# Nanobody variants against a Jatrophihabitans DUF6221 family protein

The target was a DUF6221 family protein from Jatrophihabitans.

Target sequence: MTATASPTDTSDLVRFVLARLDDEDADMRRRVRDLRGRDDTESDTDEIGHLRSETLARRQVVGSVQQLLVLRDLPNEKAVRDVAASILRSLATPYADHPGFREHWHAANR

Starting nanobody (VHH), numbered sequentially: QVQLVESGGGLVQAGGSLRLSCAASGSISSLIAIGWYRQAPGKQREVVATSLRIGMTEYADSVKGRFTISRDNDKNTVDLQMNNLKPEDTADYYCRATERLPDYQGRDYWGQGTQVTVSS

A model of the two together, with the target as the first chain:
Amino acid sequence: MTATASPTDTSDLVRFVLARLDDEDADMRRRVRDLRGRDDTESDTDEIGHLRSETLARRQVVGSVQQLLVLRDLPNEKAVRDVAASILRSLATPYADHPGFREHWHAANR
Amino acid sequence: QVQLVESGGGLVQAGGSLRLSCAASGSISSLIAIGWYRQAPGKQREVVATSLRIGMTEYADSVKGRFTISRDNDKNTVDLQMNNLKPEDTADYYCRATERLPDYQGRDYWGQGTQVTVSS
């Protein structure tokens, strides 16, 4: 089930996802600090590097979606905006238990 | 600030082709979209084709299969190849660019236009 979101709701969803990515960055910075005080394993270092790469990729996707949401007077504008909102809801799925998550943000294929 | 200058308009017979060019001053890398719009006398301006920085191109249904938008990053231009022109394509053609601003806003820049006349 896919709902058409208002512009304000979509902006709130973007802010929610970005805040969750900020939380992940902060957590990874704390984990790096903790490892500096002892011998690192190759597995621990590789895991954090991979997680940082995943968070960066998600930020780039949000950035691309934000560009779509700024545009006006496009051919097929409603369809473009609906796809953008669907992508954002998919990106928010891992955070559905977060207290700031709104129930109507669940992805359509849930 | 971005300034846009269109060129390539003119008079052409129906079935003919024209290539429009939009030269941008300033950094094209800050533009999230650049495209072509047209306005026939007494009508509202309508979108023709848009090139998005994320790699998508979109066309109005009335021009699909006949018009092709392309970017030339070396020349800092966006071109519109118009094939199989029809009298209803007669209009002033305008280049539009959108710059991303903070807080999910955009700033539009418009060129002064180039006239295309398609005679039957």
């Amino acid at each position: 089930m896919t709902a058409t979101a208002s512009p304000t709701d979509t902006s709130d969803l973007v802010r929610f996802v970005l805040a969750r990515l900020d939380d992940e960055d902060a957590d990874m910075r704390r984990r790096v600090r903790d490892l500096r005080g002892r011998d690192d394993t190759e597995s621990d270092t590789d895991e954090i590097g991979h997680l940082r790469s995943e968070t960066l990729a998600r930020r780039q996707v949000v950035g691309s979606v934000q560009q779509l949401l700024v545009l006006r007077d496009l051919p097929n504008e409603k369809a473009v905006r609906d796809v953008a909102a669907s992508i954002l809801r998919s990106l928010a799925t891992p955070y559905a238990d977060h207290p700031g998550f709104r129930e109507h943000w669940h992805a359509a294929n849930r | 600030q971005v300034q846009l200058v269109e060129s390539g308009g003119g008079l052409v017979q129906a079935g003919g082709s024209l290539r429009l060019s939009c030269a941008a001053s300033g950094s094209i890398s800050s533009l999230i979209a650049i495209g072509w719009y047209r306005q026939a006398p007494g009508k509202q301006r309508e979108v023709v084709a848009t090139s998005l920085r994320i790699g998508m191109t979109e066309y109005a249904d009335s021009v699909k299969g006949r018009f092709t938008i392309s970017r030339d990053n070396d020349k800092n231009t966006v071109d519109l190849q118009m094939n199989n022109l029809k009298p209803e394509d007669t209009a002033d053609y305008y280049c539009r660019a959108t710059e991303r601003l903070p807080d999910y806003q955009g700033r539009d820049y418009w060129g002064q236009g180039t006239q295309v006349t398609v005679s039957s």

All structures and binding outcomes here were computed, and none was measured in an assay.

## CDR2, CDR1 and the surface around target L71

The first variant carried M56I, at a CDR2 position with no persistent target contact. Relative to the starting design, the mutation did not appreciably alter the predicted association. I56 also stayed clear of the target, which probably explains the indifference, and the starting design remained the current lead.

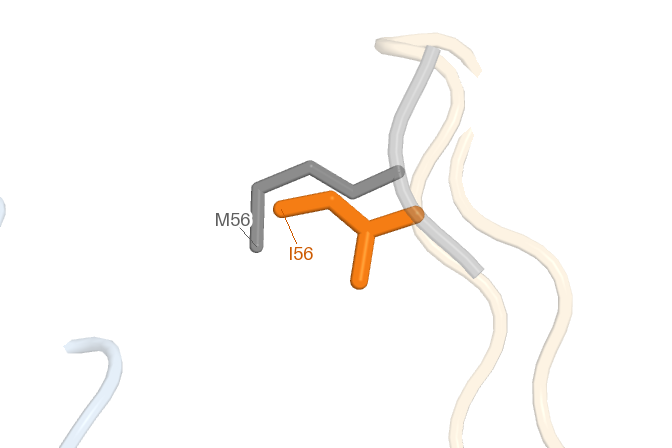
Binder mutation M56I is shown with the old side chain in gray and the new in orange; target residues, blue in close-ups, are too distant to appear. Dashes in these pictures mark polar contacts in a single prediction; a bond that most other predictions lack is treated as absent in the text.

L52N and G106P were introduced together. L52 in CDR2 had rested against target L71, while G106 in CDR3 only grazed target V70. Built from the current lead, this variant was the weaker predicted binder and could not be placed reliably on the target. Asparagine may have spoiled a nonpolar contact, or proline may have distorted CDR3.

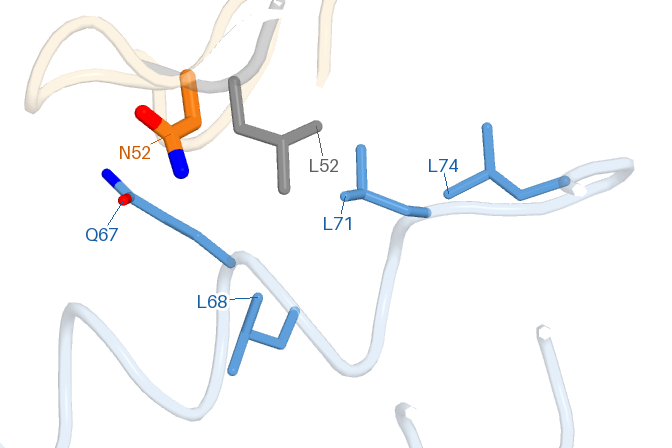
Binder mutation L52N is shown with target Q67, L68, L71 and L74.

The next variant combined A33K, T50W and R53H. A33 in CDR1 had contacted target L71, and in CDR2, T50 lay against target L74 and R53 brushed target Q67. With these mutations included, the binder was expected to underperform the current lead. Its binding mode was uncertain. Lysine and tryptophan plausibly crowded sites that had held small residues, although no mutation was isolated.

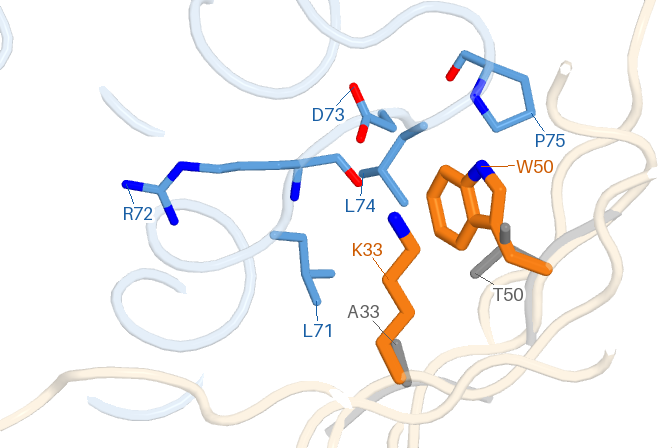
Binder mutations A33K and T50W are overlaid on the earlier design's pose, with target L71, R72, D73, L74 and P75.

## The CDR loops along the target helix

I32L, R96N and R100L changed CDR1 and CDR3. I32 had sat against target Q67, V70 and L71, while R96 hydrogen-bonded to the backbone of target R72 and R100 to target Q66. The predicted call against the current lead was worse. No dependable complex emerged. Losing either arginine's hydrogen bond could have contributed, as could the different branching of leucine at position 32.

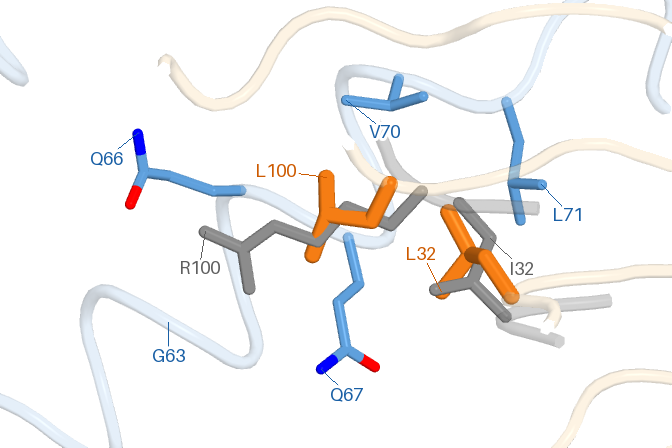
Binder mutations I32L and R100L are shown with target G63, Q66, Q67, V70 and L71.

T98S and Y104N both fell in CDR3. T98 had touched target L71, and Y104 had lain against target V14 and Q66, also hydrogen-bonding to the latter. With both applied, predicted binding was reduced, and the model settled on no clear orientation. Each mutation removed nonpolar surface, a methyl group in one case and an aromatic ring in the other, which may have loosened the fit.

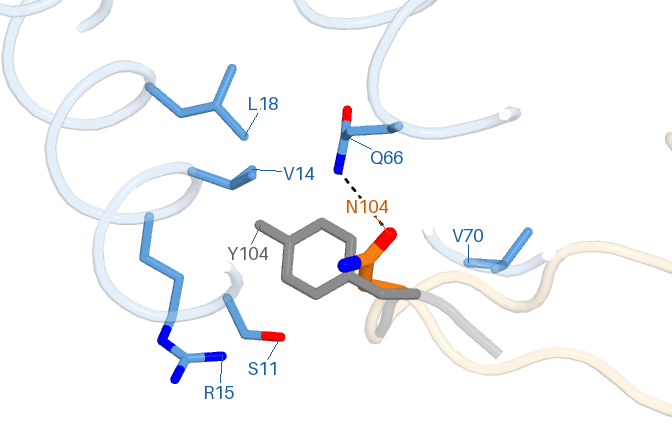
Binder mutation Y104N is shown with target S11, V14, R15, L18, Q66 and V70.

T50S and I54L altered the CDR2 residues that met target L74 and L68, respectively. In silico, the variant's affinity declined relative to the current lead. Its placement was unresolved. Both substitutions were conservative, so the exact shape of at least one of these side chains may have mattered.

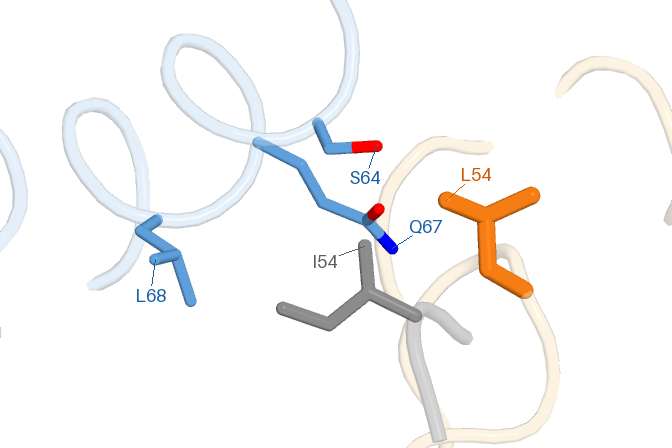
Binder mutation I54L is shown with target S64, Q67 and L68.

Another CDR3 variant joined T98M, Y104N and G106N, at positions facing target L71, target V14 and Q66, and, marginally, target V70. Relative to the current lead, these mutations weakened the predicted association and left no trustworthy pose. Y104N had now appeared in two weaker variants, consistent with a need for the ring, but it was never tested alone.

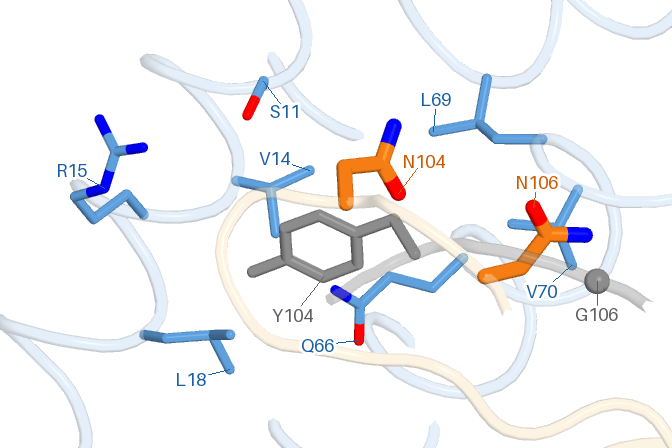
Binder mutations Y104N and G106N are shown with target S11, V14, R15, L18, Q66, L69 and V70.

## The target loop from R72 to N76

E58L replaced a CDR2 glutamate that had leaned on target P75 and hydrogen-bonded to target N76. The variant was by far the stronger predicted binder and became the current lead. L58 gave up the hydrogen bond but contacted both target L74 and P75. Covering this nonpolar patch with leucine, and removing a charge from beside it, apparently outweighed the lost polar interaction.

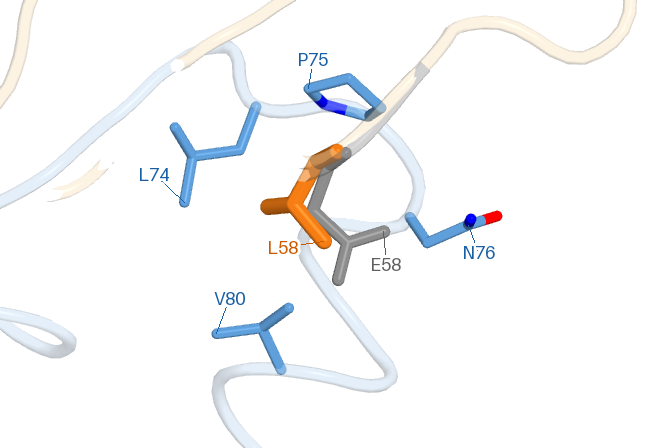
Binder mutation E58L is shown with target L74, P75, N76 and V80.

R96Y and R100Y followed. R96 still bonded to the backbone of target R72, whereas R100 now only skimmed target G63, Q66 and Q67. With both tyrosines included, the binder was predicted to fall far short of the current lead. It had no reliable pose. Loss of the backbone bond was a plausible cause, but poor accommodation of either ring could not be excluded.

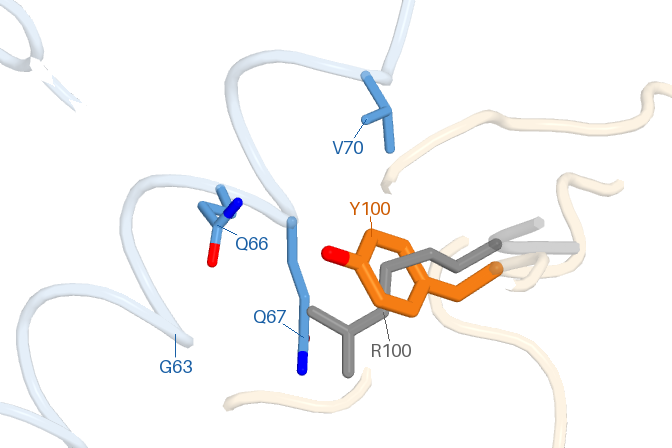
Binder mutation R100Y is shown with target G63, Q66, Q67 and V70.

Y59E changed a CDR2 residue in only glancing contact with target P75 and N76. The computed call was no real difference, and the current lead was kept. E59 was equally marginal, suggesting that this side chain contributed little. Binder L52 lost its contact with target L71, without evident cost.

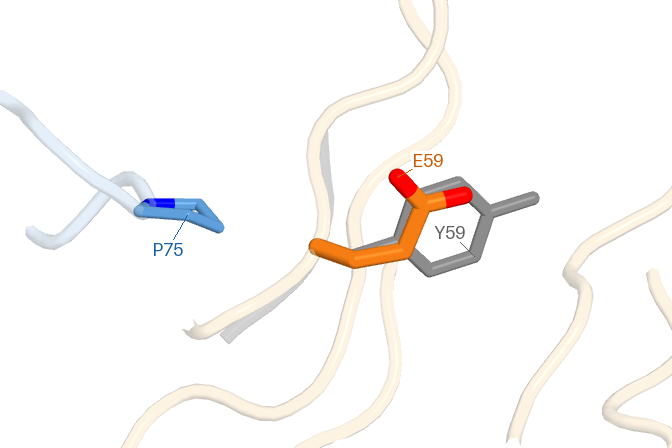
Binder mutation Y59E is shown with target P75.

Y59F revisited that position, together with D108E at a CDR3 residue lacking any lasting target contact. With both applied, binding was expected to be maintained, and neither was carried forward. F59 stayed at the fringe of target P75 and N76. E108 approached the like-charged target D73, while binder R96 gained a salt bridge to that aspartate, so repulsion and attraction may have offset each other.

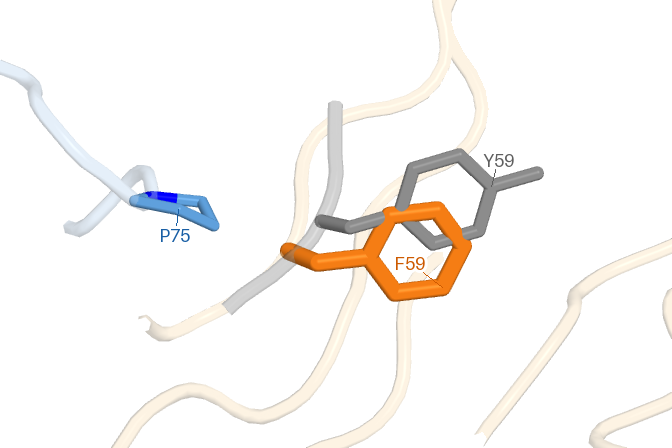
Binder mutation Y59F is shown with target P75.

## Contacts spanning the target helices and loop

T50N, Y104F and G106T were made together. T50 had contacted target L74, Y104 had lain against target V14 and Q66 without its original hydrogen bond, and G106 had scarcely reached target V70. In silico, affinity improved over the current lead, and all three were retained.

N50 stayed against target L74, F104 added target V70 to its contacts, and T106 also settled against V70. Elsewhere, binder V47 reached target L74 and binder L58 reached target V80, while binder I32 lost target V70. Better nonpolar coverage may explain the gain, but no single mutation could be credited.

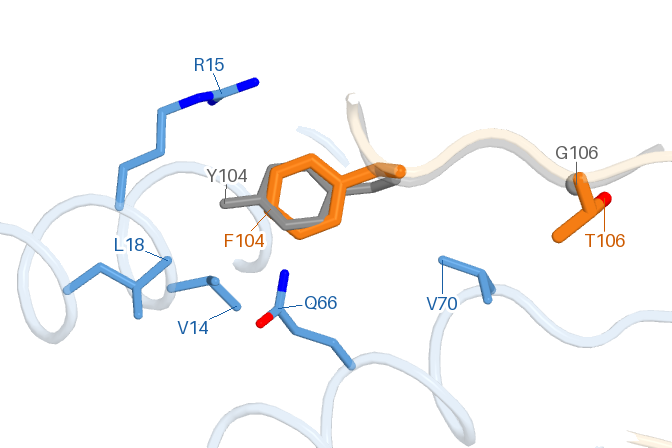
Binder mutations Y104F and G106T are shown with target V14, R15, L18, Q66 and V70.

N50D then changed the residue beside target L74 from an amide to an acid. Relative to the current lead, it greatly weakened the predicted association, and no credible pose was obtained. Because the two side chains are nearly the same size, chemistry was the likely cause. A carboxylate would be costly to bury against leucine and might also be repelled by target D73.

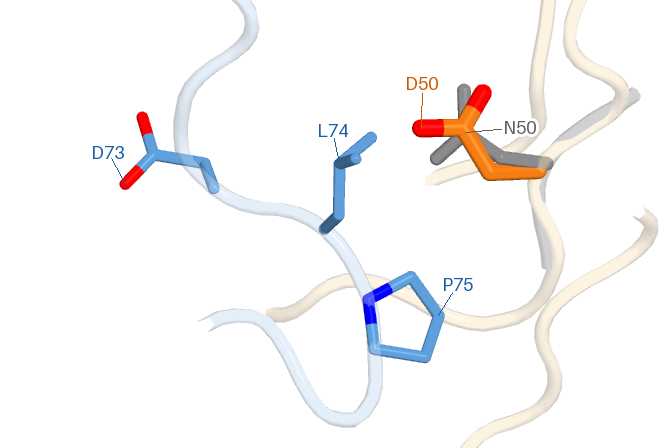
Binder mutation N50D is overlaid on the earlier design's pose, with target D73, L74 and P75.

R96L removed, on its own, the arginine that bonded to the backbone of target R72. Built from the current lead, this variant was much the weaker predicted binder and lacked a well-defined complex. Leucine offers neither a side-chain hydrogen bond donor nor a positive charge near target D73. A need for arginine's reach and charge would also fit the earlier variants containing R96N and R96Y.

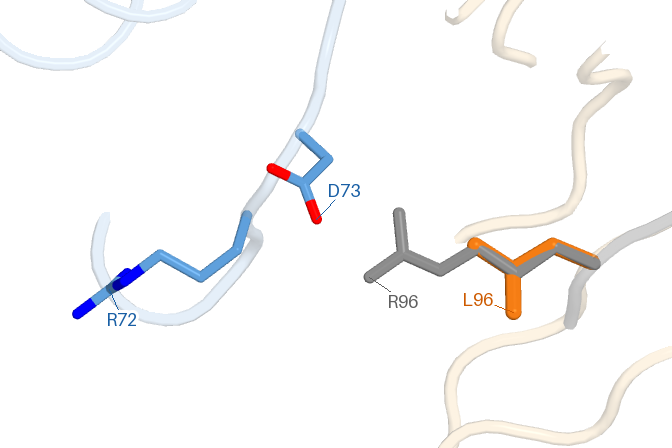
Binder mutation R96L is overlaid on the earlier design's pose, with target R72 and D73.

Y59E was next paired with R100H. Y59 had remained at the edge of target P75 and N76, and R100 only brushed target G63 and Q67. With the pair included, the binder was predicted to outbind the current lead, which it replaced. E59 stayed marginal, whereas H100 rested against target Q66, perhaps because its compact ring fitted the helix surface better. Y59E alone had been neutral in an earlier lead, which pointed toward R100H without establishing it as the cause.

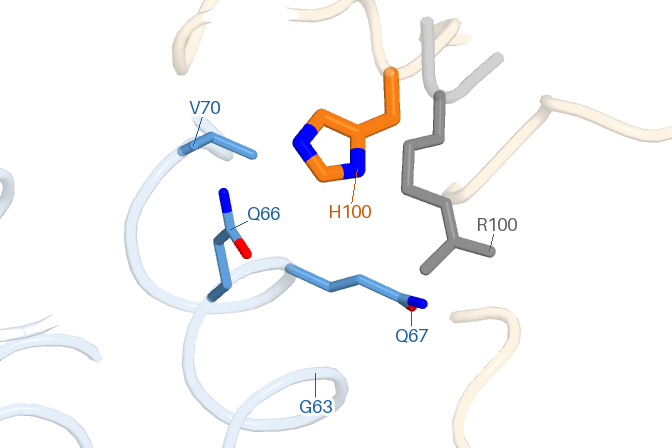
Binder mutation R100H is shown with target G63, Q66, Q67 and V70.

## Further positions in the three CDRs

D103G removed a CDR3 side chain that had no sustained target contact. The predicted call was no difference, so the current lead stood. The G103 backbone formed a hydrogen bond to target Q66, but any benefit may have been offset by glycine's greater flexibility.

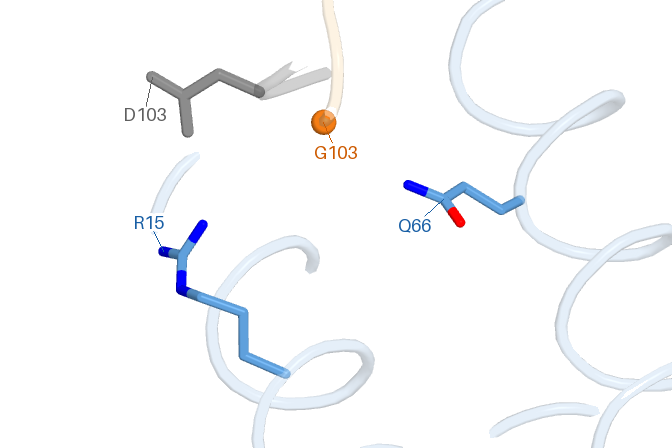
Binder mutation D103G is shown with target R15 and Q66.

M56I and T57N changed adjacent CDR2 residues, neither in steady contact with the target. With both applied, modelled binding was maintained, and the pair was not adopted. The new side chains also stayed off the target, and a contact gained between binder V47 and target D73 brought no apparent advantage.

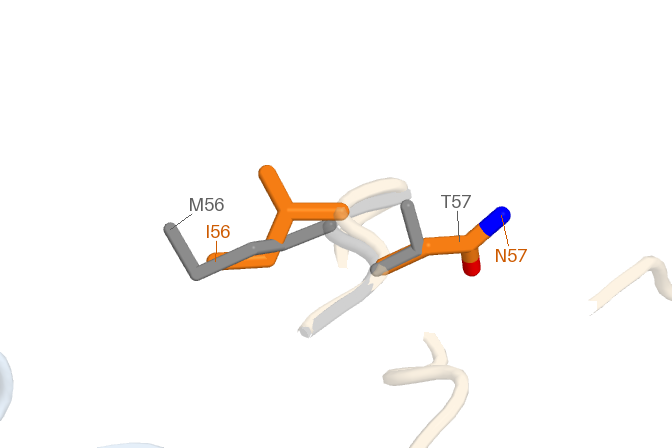
Binder mutations M56I and T57N are shown, with no target residue near enough to draw.

L31F enlarged a CDR1 residue that had not consistently engaged the target. In silico, affinity was on par with the current lead, which was kept. F31 made no stable contact either, so its additional nonpolar surface presumably went unused.

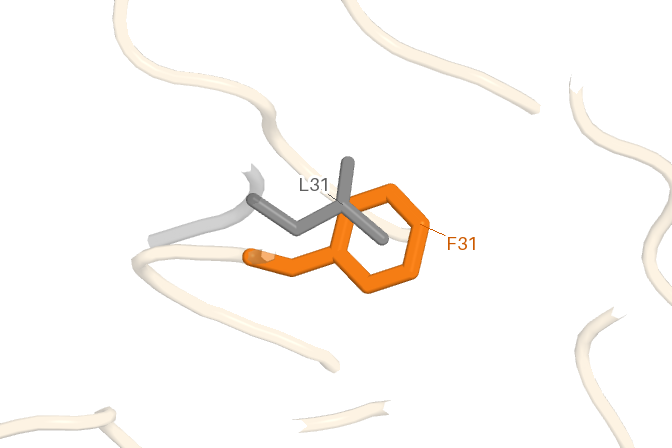
Binder mutation L31F is shown, with no target residue within drawing range.

## The resulting interface

The best design carried T50N, E58L, Y59E, R100H, Y104F and G106T. Its predicted binding was far better than that of the starting design, although the interface was modelled with only moderate confidence.

Final sequence: QVQLVESGGGLVQAGGSLRLSCAASGSISSLIAIGWYRQAPGKQREVVANSLRIGMTLEADSVKGRFTISRDNDKNTVDLQMNNLKPEDTADYYCRATEHLPDFQTRDYWGQGTQVTVSS

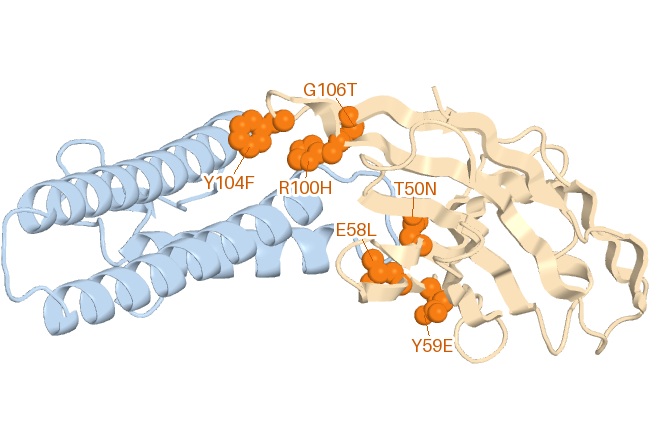
The whole final complex is shown with the target in pale blue, the binder in pale orange and the side chains that differ from the start as orange spheres.

The predictions favored close nonpolar coverage of the target's helical surface and adjoining loop. Binder I32, A33, L52 and T98 surrounded target L71, while binder I54 met target S64 and L68. Leucine at binder position 58, covering target L74, P75 and V80, gave the only gain traced to a single mutation. In CDR3, the favored combination was an aromatic F104 against target S11, V14, R15, Q66 and V70, a small T106 against V70, and H100 against Q66.

Among polar residues, the predictions favored keeping binder R96 bonded to the backbone of target R72, and a small, uncharged residue such as asparagine at position 50. Framework Y37 bonded to the backbone of target D73 and framework V47 touched target L74 and P75, though neither binder residue was varied.

The clearest changes to avoid were an acid at binder position 50, a return to glutamate at 58 and loss of arginine at 96. Bulky residues at 33 and 50, and asparagine at 52 or 104, were suspect only as parts of weaker combinations. The substitutions tried at 31, 56, 57, 59, 103 and 108 showed little predicted benefit of their own.